The target is nitrogen regulatory protein P-II, a small signalling protein of nitrogen metabolism. The site is a pair of helices and an adjoining loop, where exposed glutamates and arginines surround a patch of alanine and leucine. The binder is a nanobody.

Target sequence: MRKIEAIIKPFKLDEVKEALHELGLQGITVIEAKGFGRQKGHTELYRGAEYIVDFLPKMKIEVVCPASLVERAVEAISAAARTGRIGDGKIFILPVEDVVRIRTGERGEDAI

Starting nanobody: QVQLVESGGALVQPGGSLRLSCAASGFTEKIHLMRWYRQAPGKEREWVAGMFPSFDFTSYEDSVKGRFTISRDDARNTVYLQMNSLKPEDTAVYYCNVLAGRQYWGQGTQVTVSS

This is the structural model for those sequences.
Amino acid sequence: MRKIEAIIKPFKLDEVKEALHELGLQGITVIEAKGFGRQKGHTELYRGAEYIVDFLPKMKIEVVCPASLVERAVEAISAAARTGRIGDGKIFILPVEDVVRIRTGERGEDAI
Amino acid sequence: QVQLVESGGALVQPGGSLRLSCAASGFTEKIHLMRWYRQAPGKEREWVAGMFPSFDFTSYEDSVKGRFTISRDDARNTVYLQMNSLKPEDTAVYYCNVLAGRQYWGQGTQVTVSS
């Protein structure tokens, strides 16, 4: 089992969700986040002083899937989230030792 | 210039069959996802079927599973939707959609299932 954590631009969320659903991956968790990154030419004034604002809104998508589906999930997320510009994000792939469904106590792939 | 041209929409009787085609041309980026959507009068557009060409994976909306088949012809760069056992509820405009760097949509083809 693997956990996929994708950090993406917020306006790509619906497209990524749709692509993962089409792949049969429906247990998706979404977290609102702010990312630190380079943003050329971004300047703000605060009390008359100029400075650069670095934090940008991001969405983190979490999904757990069988190891056999990881390559497909990565392609689906990458294709759906891509704009070709700085800040498209990253996909992290983590091993998952076990999963427990809280309602039923099911474990492992049956609990995904 | 990217073009998606749907064809094959027609009036058919319940229980009939129809094959839709979507000819894709002008793509310079990798095609990651090829899809069919439909929109019935007064309803929102809904996903019907899709395929991921790079690993030959297909998926279907529950109401069309076992009746509809998405496929493609690499030589002609064309995606098909074979629709069998058609029902009045399948009446809609059917749209081709391709994800390749961005989403592209065709103009749609009308399918009407009526006696």

Residues are numbered sequentially along each chain, not by an antibody scheme. All structures here are computer models, and all binding effects are predicted from them rather than measured.

At the start, the nanobody's CDR1 reaches the target's Glu22, Glu75, Ala79 and Arg82. CDR2 lies mainly over Leu23, Arg72, Glu75 and Ala76, CDR3 meets Glu15, Ala79 and Ala80, and the framework touches Glu18 and Glu22. Each variant carries substitutions in the nanobody and is compared with the parent, the best design up to that point.

## Variant 1

Changing glutamate 29 to asparagine and arginine 35 to serine in CDR1, with phenylalanine 55 to tyrosine in CDR2, is predicted to destabilize the complex severely. No reliable pose emerges. In the parent, Glu29 and Arg35 form salt bridges with the target's Arg82 and Glu22, while Phe55 rests on its Leu23, Arg72 and Glu75. Both charge pairs are removed as the ring gains a hydroxyl, so no single cause can be assigned.

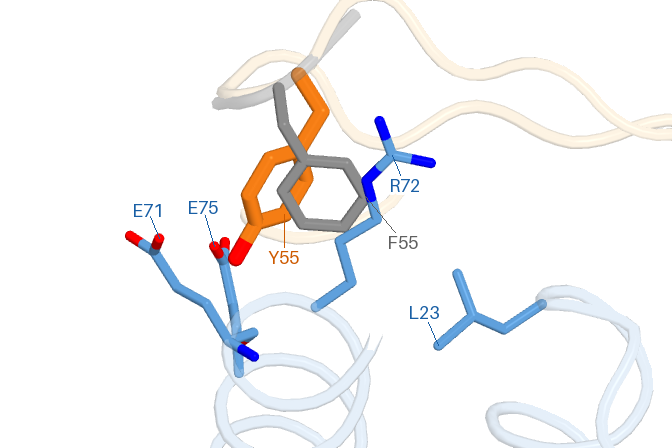
Phenylalanine 55 to tyrosine, laid onto the parent's pose near the target's Leu23, Glu71, Arg72 and Glu75, with the old side chain gray, the new one orange and target residues blue. In every panel, a dashed line is a polar contact in that particular model; the text counts only contacts that most of the models share.

## Variant 2

Leucine 33 to methionine in CDR1, with serine 54 to lysine and phenylalanine 57 to histidine in CDR2, is predicted to stabilize the complex. Met33 packs against the target's Ala19 and Glu22, which leucine only grazed. Lys54 replaces a hydrogen bond to the target's Glu75 with salt bridges to Glu71 and Glu75. His57 keeps the contact with the target's Leu23 and adds a hydrogen bond to Arg72, while Phe55 trades Leu23 for Glu71. Any of these may contribute, and all three substitutions are carried forward.

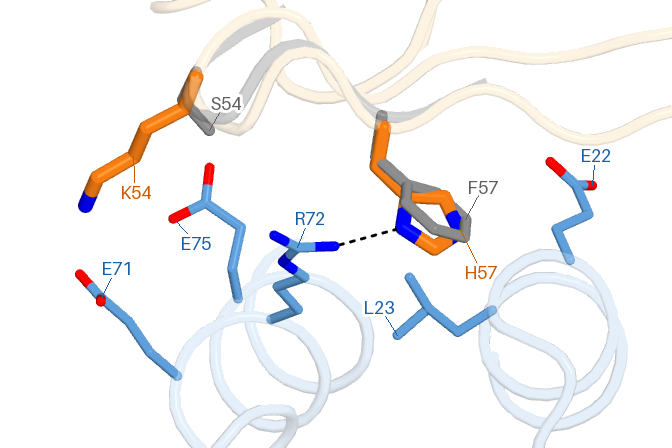
Phenylalanine 57 to histidine and serine 54 to lysine, with the target's Glu22, Leu23, Glu71, Arg72 and Glu75.

## Variant 3

Phenylalanine 55 to serine, made alone, is predicted to destabilize the complex greatly, and the nanobody can no longer be placed with confidence. The parent's ring lies against the target's Glu71, Arg72 and Glu75. Although charged at their tips, these side chains have hydrocarbon stems, which serine is probably too small and polar to cover.

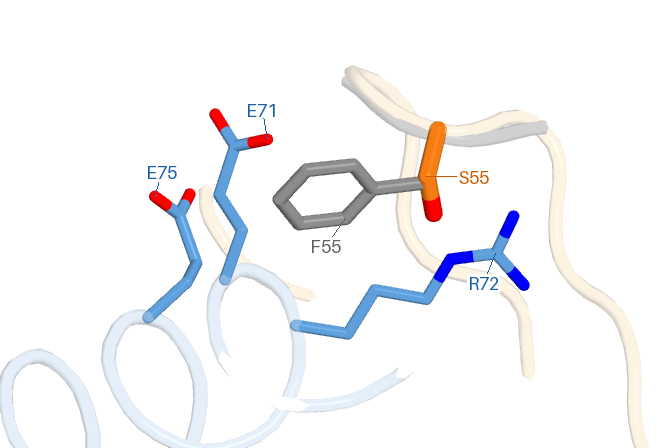
Phenylalanine 55 to serine, laid onto the parent's pose beside the target's Glu71, Arg72 and Glu75.

## Variant 4

With histidine 32 to tyrosine, phenylalanine 52 to leucine and glutamine 103 to serine, one in each CDR, the complex is predicted to be strongly destabilized. The parent's His32 hydrogen-bonds to the target's Glu75 and touches Ala79, its Phe52 covers Leu23 and Ala76, and its Gln103 leans on Glu15. The variant has no dependable pose to show which change matters.

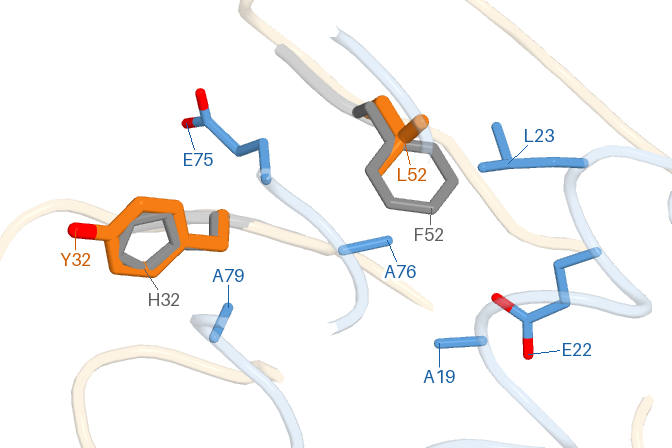
Histidine 32 to tyrosine and phenylalanine 52 to leucine, among the target's Ala19, Glu22, Leu23, Glu75, Ala76 and Ala79.

## Variant 5

Histidine 32 to arginine, paired with arginine 102 to glycine in CDR3, is predicted to stabilize the complex. Where histidine offered a hydrogen bond, Arg32 forms a salt bridge with the target's Glu75. It also hydrogen-bonds to Ser78 and packs along Ser78 and Ala79. Arg102 had no lasting contact, and glycine merely brushes the target's Arg82.

The nanobody's Lys30 and Lys54 lose salt bridges to Glu75 and Glu71 respectively, and Met33 leaves Glu22, though Lys54 now packs on Glu75. Arginine's reach and charge plausibly outweigh the losses, but its effect is not isolated. Both substitutions join the parent.

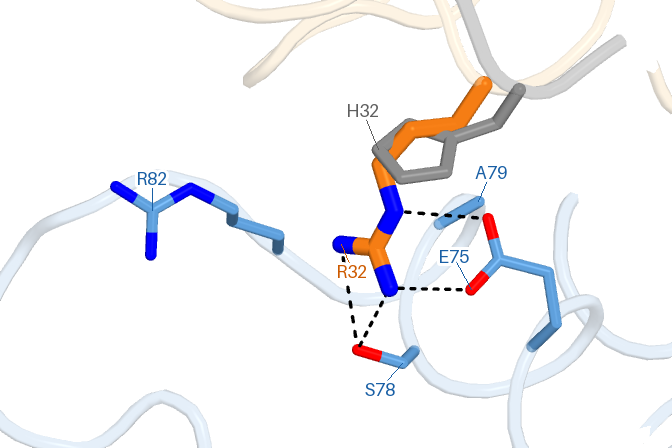
Histidine 32 to arginine, with the target's Glu75, Ser78, Ala79 and Arg82.

## Variant 6

Arginine 35 to asparagine and glycine 50 to threonine are together predicted to destabilize the complex sharply, leaving its arrangement uncertain. Both positions face the target's Glu22. Asparagine cannot reproduce Arg35's salt bridge, and threonine adds a branched side chain where CDR2's glycine only just touches the glutamate. Lost charge pairing, crowding or both could be responsible.

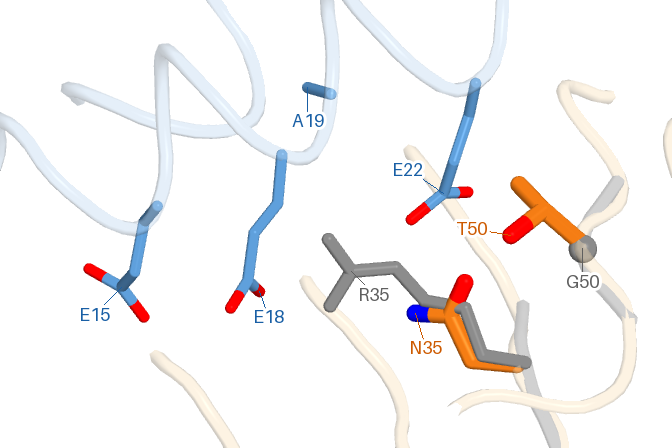
Arginine 35 to asparagine and glycine 50 to threonine, laid onto the parent's pose near the target's Glu15, Glu18, Ala19 and Glu22.

## Variant 7

Combining arginine 32 to histidine, histidine 57 to phenylalanine and glutamine 103 to arginine is predicted to destabilize the complex markedly. His32 has only a hydrogen bond to the target's Glu75 in place of the salt bridge, and loses Ser78. Phe57 packs on the target's Leu23 and Arg72 but cannot hydrogen-bond. Meanwhile Arg103 gains salt bridges to the target's Glu15 and Glu18, and Lys54 gains one to Glu75. Extra charge pairs evidently do not guarantee a better design.

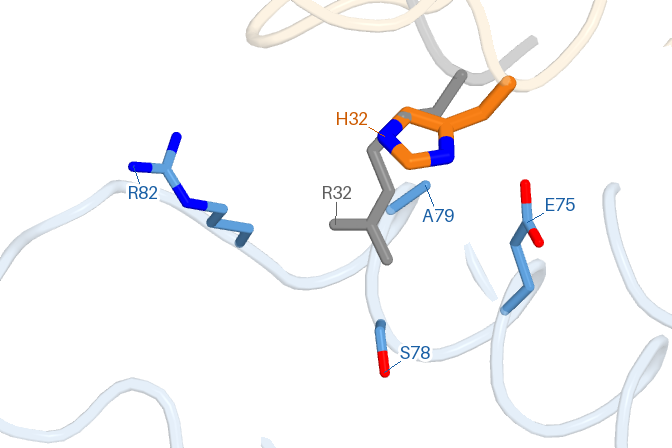
Arginine 32 to histidine, with the target's Glu75, Ser78, Ala79 and Arg82.

## Variant 8

On its own, phenylalanine 52 to leucine is predicted to stabilize the complex. Leucine keeps the contacts with the target's Leu23 and Ala76 and adds Arg72. The nanobody's Met33 now packs on Glu22, Tyr37 hydrogen-bonds to that glutamate, and His57 packs on Arg72, although Lys54 loses its packing on Glu75. The smaller side chain may let the surfaces settle closer, and it is carried forward. It seems an unlikely cause of the loss in variant 4, though the parent differed there.

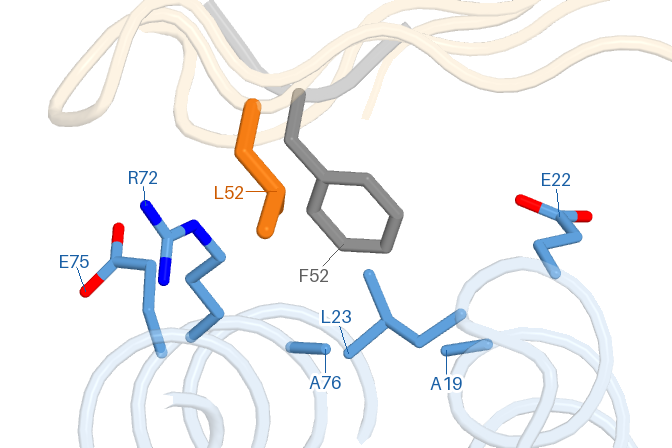
Phenylalanine 52 to leucine, among the target's Ala19, Glu22, Leu23, Arg72, Glu75 and Ala76.

## Variant 9

Lysine 30 to proline is predicted to leave stability essentially unchanged. Neither residue makes a persistent contact with the target from this CDR1 position, which may explain why losing a charge and restricting the backbone matter so little. The parent is retained.

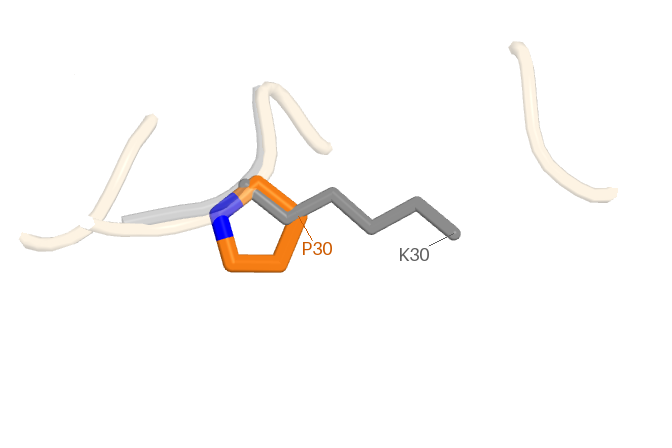
Lysine 30 to proline, with no target residue close enough to draw.

## Variant 10

Alanine 100 to serine and glutamine 103 to serine, both in CDR3, have little predicted effect on stability. Position 100 stays clear of the target. The short Ser103 gives up glutamine's hydrogen bond and packing with the target's Glu15, but that glutamate gains a salt bridge from the nanobody's Arg35 and packing from Leu99, perhaps in compensation. Neither substitution is kept.

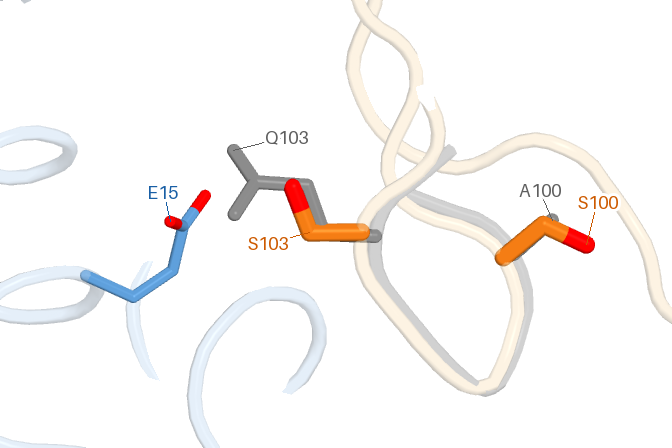
Glutamine 103 to serine and alanine 100 to serine, with the target's Glu15.

## Variant 11

Phenylalanine 55 to leucine, serine 59 to threonine and leucine 99 to methionine are jointly predicted to destabilize the complex heavily. No trustworthy pose remains. In the parent, Ser59 of CDR2 hydrogen-bonds to the backbone of the target's Glu22, and Leu99 covers its Ala79 and Ala80. All three changes are conservative, but variant 3 casts suspicion on position 55, where leucine may not match the ring's broad, flat face.

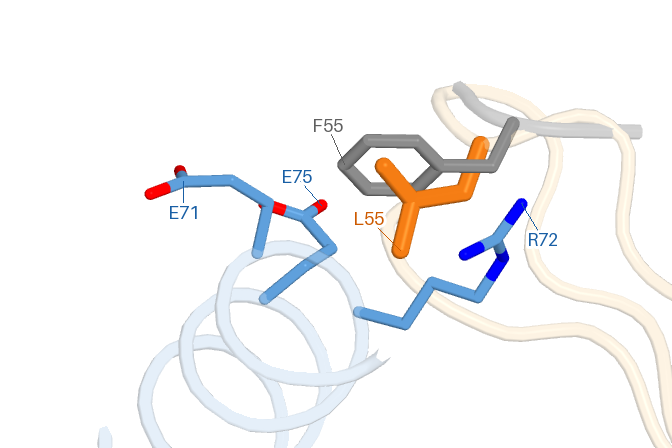
Phenylalanine 55 to leucine, laid onto the parent's pose beside the target's Glu71, Arg72 and Glu75.

## Variant 12

The charge reversal arginine 32 to glutamate is predicted to destabilize the complex strongly. Arg32 pairs with the target's Glu75 while lying near the like-charged Arg82. Glu32 does the opposite, pairing with Arg82 and sitting close to Glu75, and it loses Ser78. The nanobody's Glu29 also loses its bridge to Arg82, and Met33 and Leu52 lose packing on Glu22 and Ala76. Repulsion from Glu75 and competition for Arg82 probably both contribute.

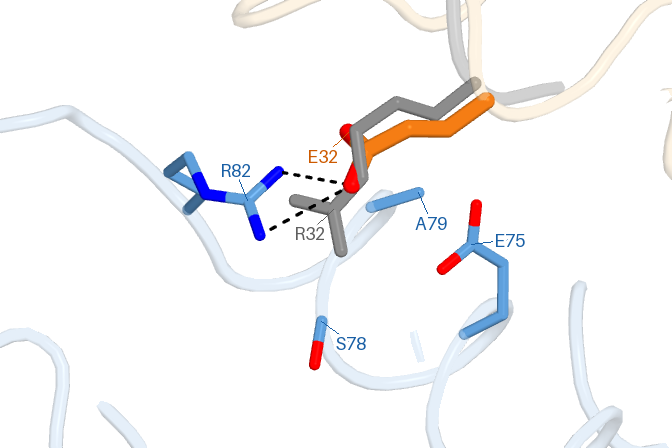
Arginine 32 to glutamate, with the target's Glu75, Ser78, Ala79 and Arg82.

## Variant 13

Serine 59 to threonine, glycine 101 to tyrosine and glutamine 103 to proline leave the predicted stability about where it was. Thr59 keeps the backbone hydrogen bond and adds packing on the target's Glu22 and Leu23. Where glycine only skimmed the target's loop, Tyr101 hydrogen-bonds to Arg82 and packs on Arg82 and Gly84. However, Pro103 releases the target's Glu15, Glu29 loses its bridge to Arg82, and Arg32 and His57 lose packing on Glu75 and Leu23. Gains and losses appear to cancel, and the parent stays.

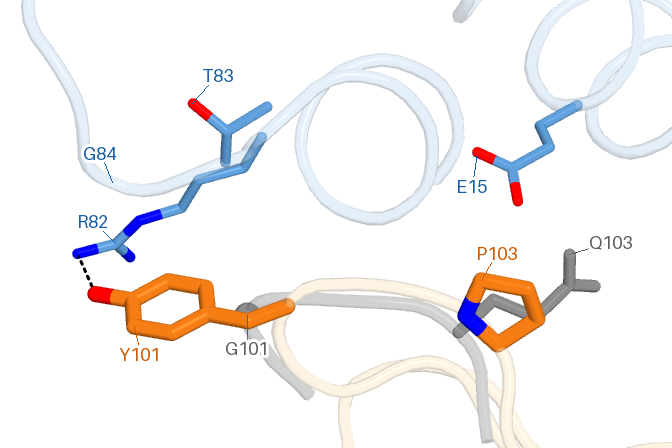
Glycine 101 to tyrosine and glutamine 103 to proline, with the target's Glu15, Arg82, Thr83 and Gly84.

## Variant 14

Glutamate 29 to aspartate with phenylalanine 55 to tyrosine is predicted to destabilize the complex severely, with no credible pose. Aspartate keeps the charge but may be too short to reach the target's Arg82. Tyrosine keeps the ring, but its hydroxyl may fit poorly among the target's Glu71, Arg72 and Glu75. As in variant 1, these two positions change together, so their effects cannot be separated.

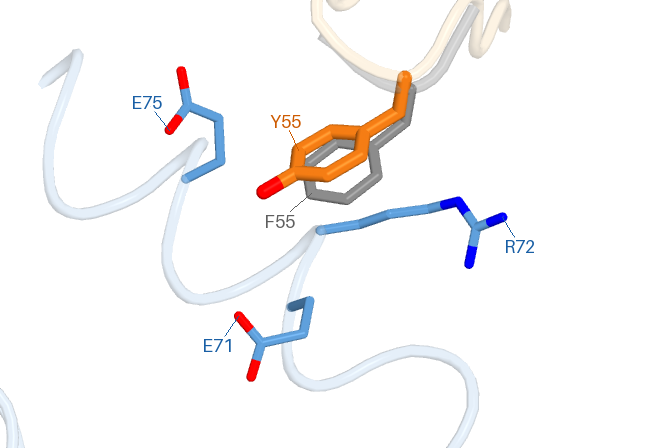
Phenylalanine 55 to tyrosine, laid onto the parent's pose beside the target's Glu71, Arg72 and Glu75.

## Variant 15

For phenylalanine 55 to asparagine alone, the complex is predicted to be greatly destabilized, and its geometry is unresolved. An amide could in principle hydrogen-bond to the target's Glu71, Arg72 or Glu75. As with serine, the result suggests that these residues are better served by a broad nonpolar surface than by a small polar partner.

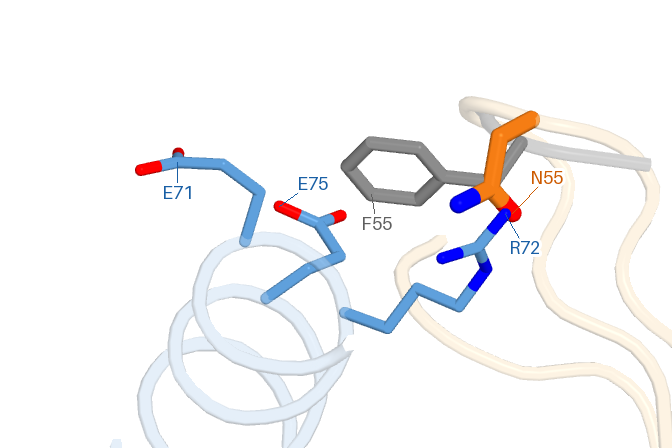
Phenylalanine 55 to asparagine, laid onto the parent's pose beside the target's Glu71, Arg72 and Glu75.

## Variant 16

Arginine 32 to glutamine, together with phenylalanine 55 to leucine, is predicted to destabilize the complex sharply. The model finds no convincing placement. Neutral glutamine cannot form a salt bridge with the target's Glu75, and leucine removes the ring lying against that same residue. Both positions are sensitive when changed alone, so either could explain the result.

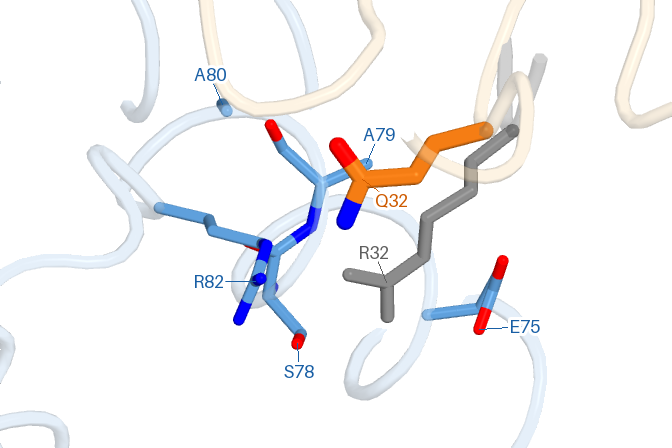
Arginine 32 to glutamine, laid onto the parent's pose near the target's Glu75, Ser78, Ala79, Ala80 and Arg82.

## Variant 17

Proline 53 to valine in CDR2 is predicted to be roughly neutral. Neither residue holds a contact with the target, but nearby packing shifts. The nanobody's Leu52 and Lys54 take over packing on Glu75 from Arg32, and Met33 exchanges Glu22 for Ala79. The rearrangement brings no clear benefit, and proline remains.

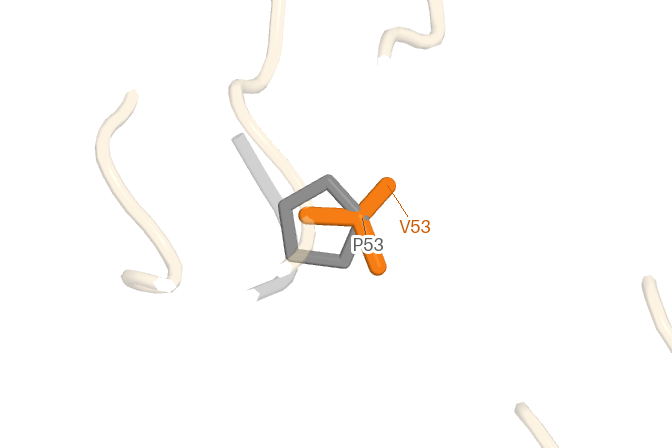
Proline 53 to valine, with no target residue close enough to draw.

## Variant 18

Lysine 30 to proline with glutamine 103 to serine is predicted to make no appreciable difference to stability. Position 30 again stays off the target. Ser103 here keeps a hydrogen bond to the target's Glu15 without glutamine's packing, suggesting that this edge of the interface is forgiving. The parent is unchanged.

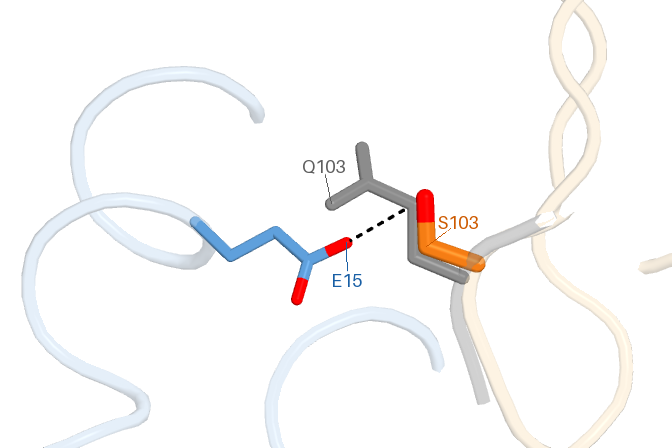
Glutamine 103 to serine, with the target's Glu15.

## The resulting design

The best design is variant 8, whose complex is confidently modelled and predicted to be far more stable than the starting one. It carries Arg32, Met33, Leu52, Lys54, His57 and Gly102 from variants 2, 5 and 8.

Its sequence: QVQLVESGGALVQPGGSLRLSCAASGFTEKIRMMRWYRQAPGKEREWVAGMLPKFDHTSYEDSVKGRFTISRDDARNTVYLQMNSLKPEDTAVYYCNVLAGGQYWGQGTQVTVSS

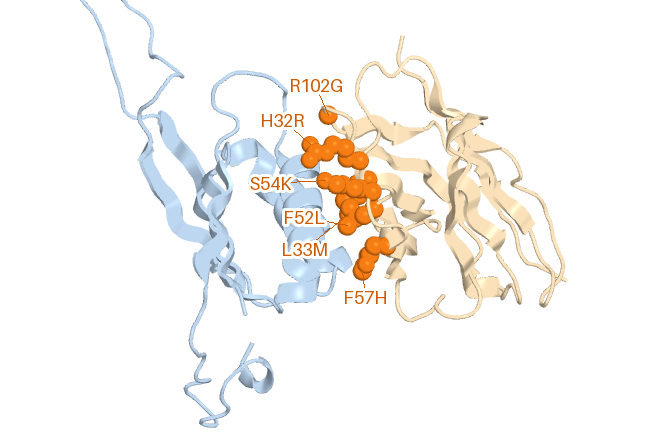
The whole final complex, with the target pale blue, the nanobody pale orange and side chains that differ from the start as orange spheres.

The predictions favor a binder that covers the target's helices with nonpolar side chains and places charges precisely around them. The best-supported choices are phenylalanine at nanobody position 55, against the target's Glu71, Arg72 and Glu75; arginine at 32, reaching Glu75 and Ser78; and leucine rather than phenylalanine at 52, over Leu23, Arg72 and Ala76.

Less directly, they favor keeping the nanobody's Arg35 and Glu29 opposite the target's Glu22 and Arg82, along with Met33 over Ala19, a hydrogen-bonding ring at 57 beside Arg72, and Leu99 over Ala79 and Ala80. The framework's Tyr37 and Trp47 also contact Glu22 but are untested. Positions 30, 53, 100 and 103 appear tolerant, although arginine at 103 occurs only in a much poorer variant.

The predictions weigh most clearly against a small polar residue at 55 and a negative charge at 32. Tyrosine and leucine at 55 are also suspect, as are new contacts that come at the expense of existing ones.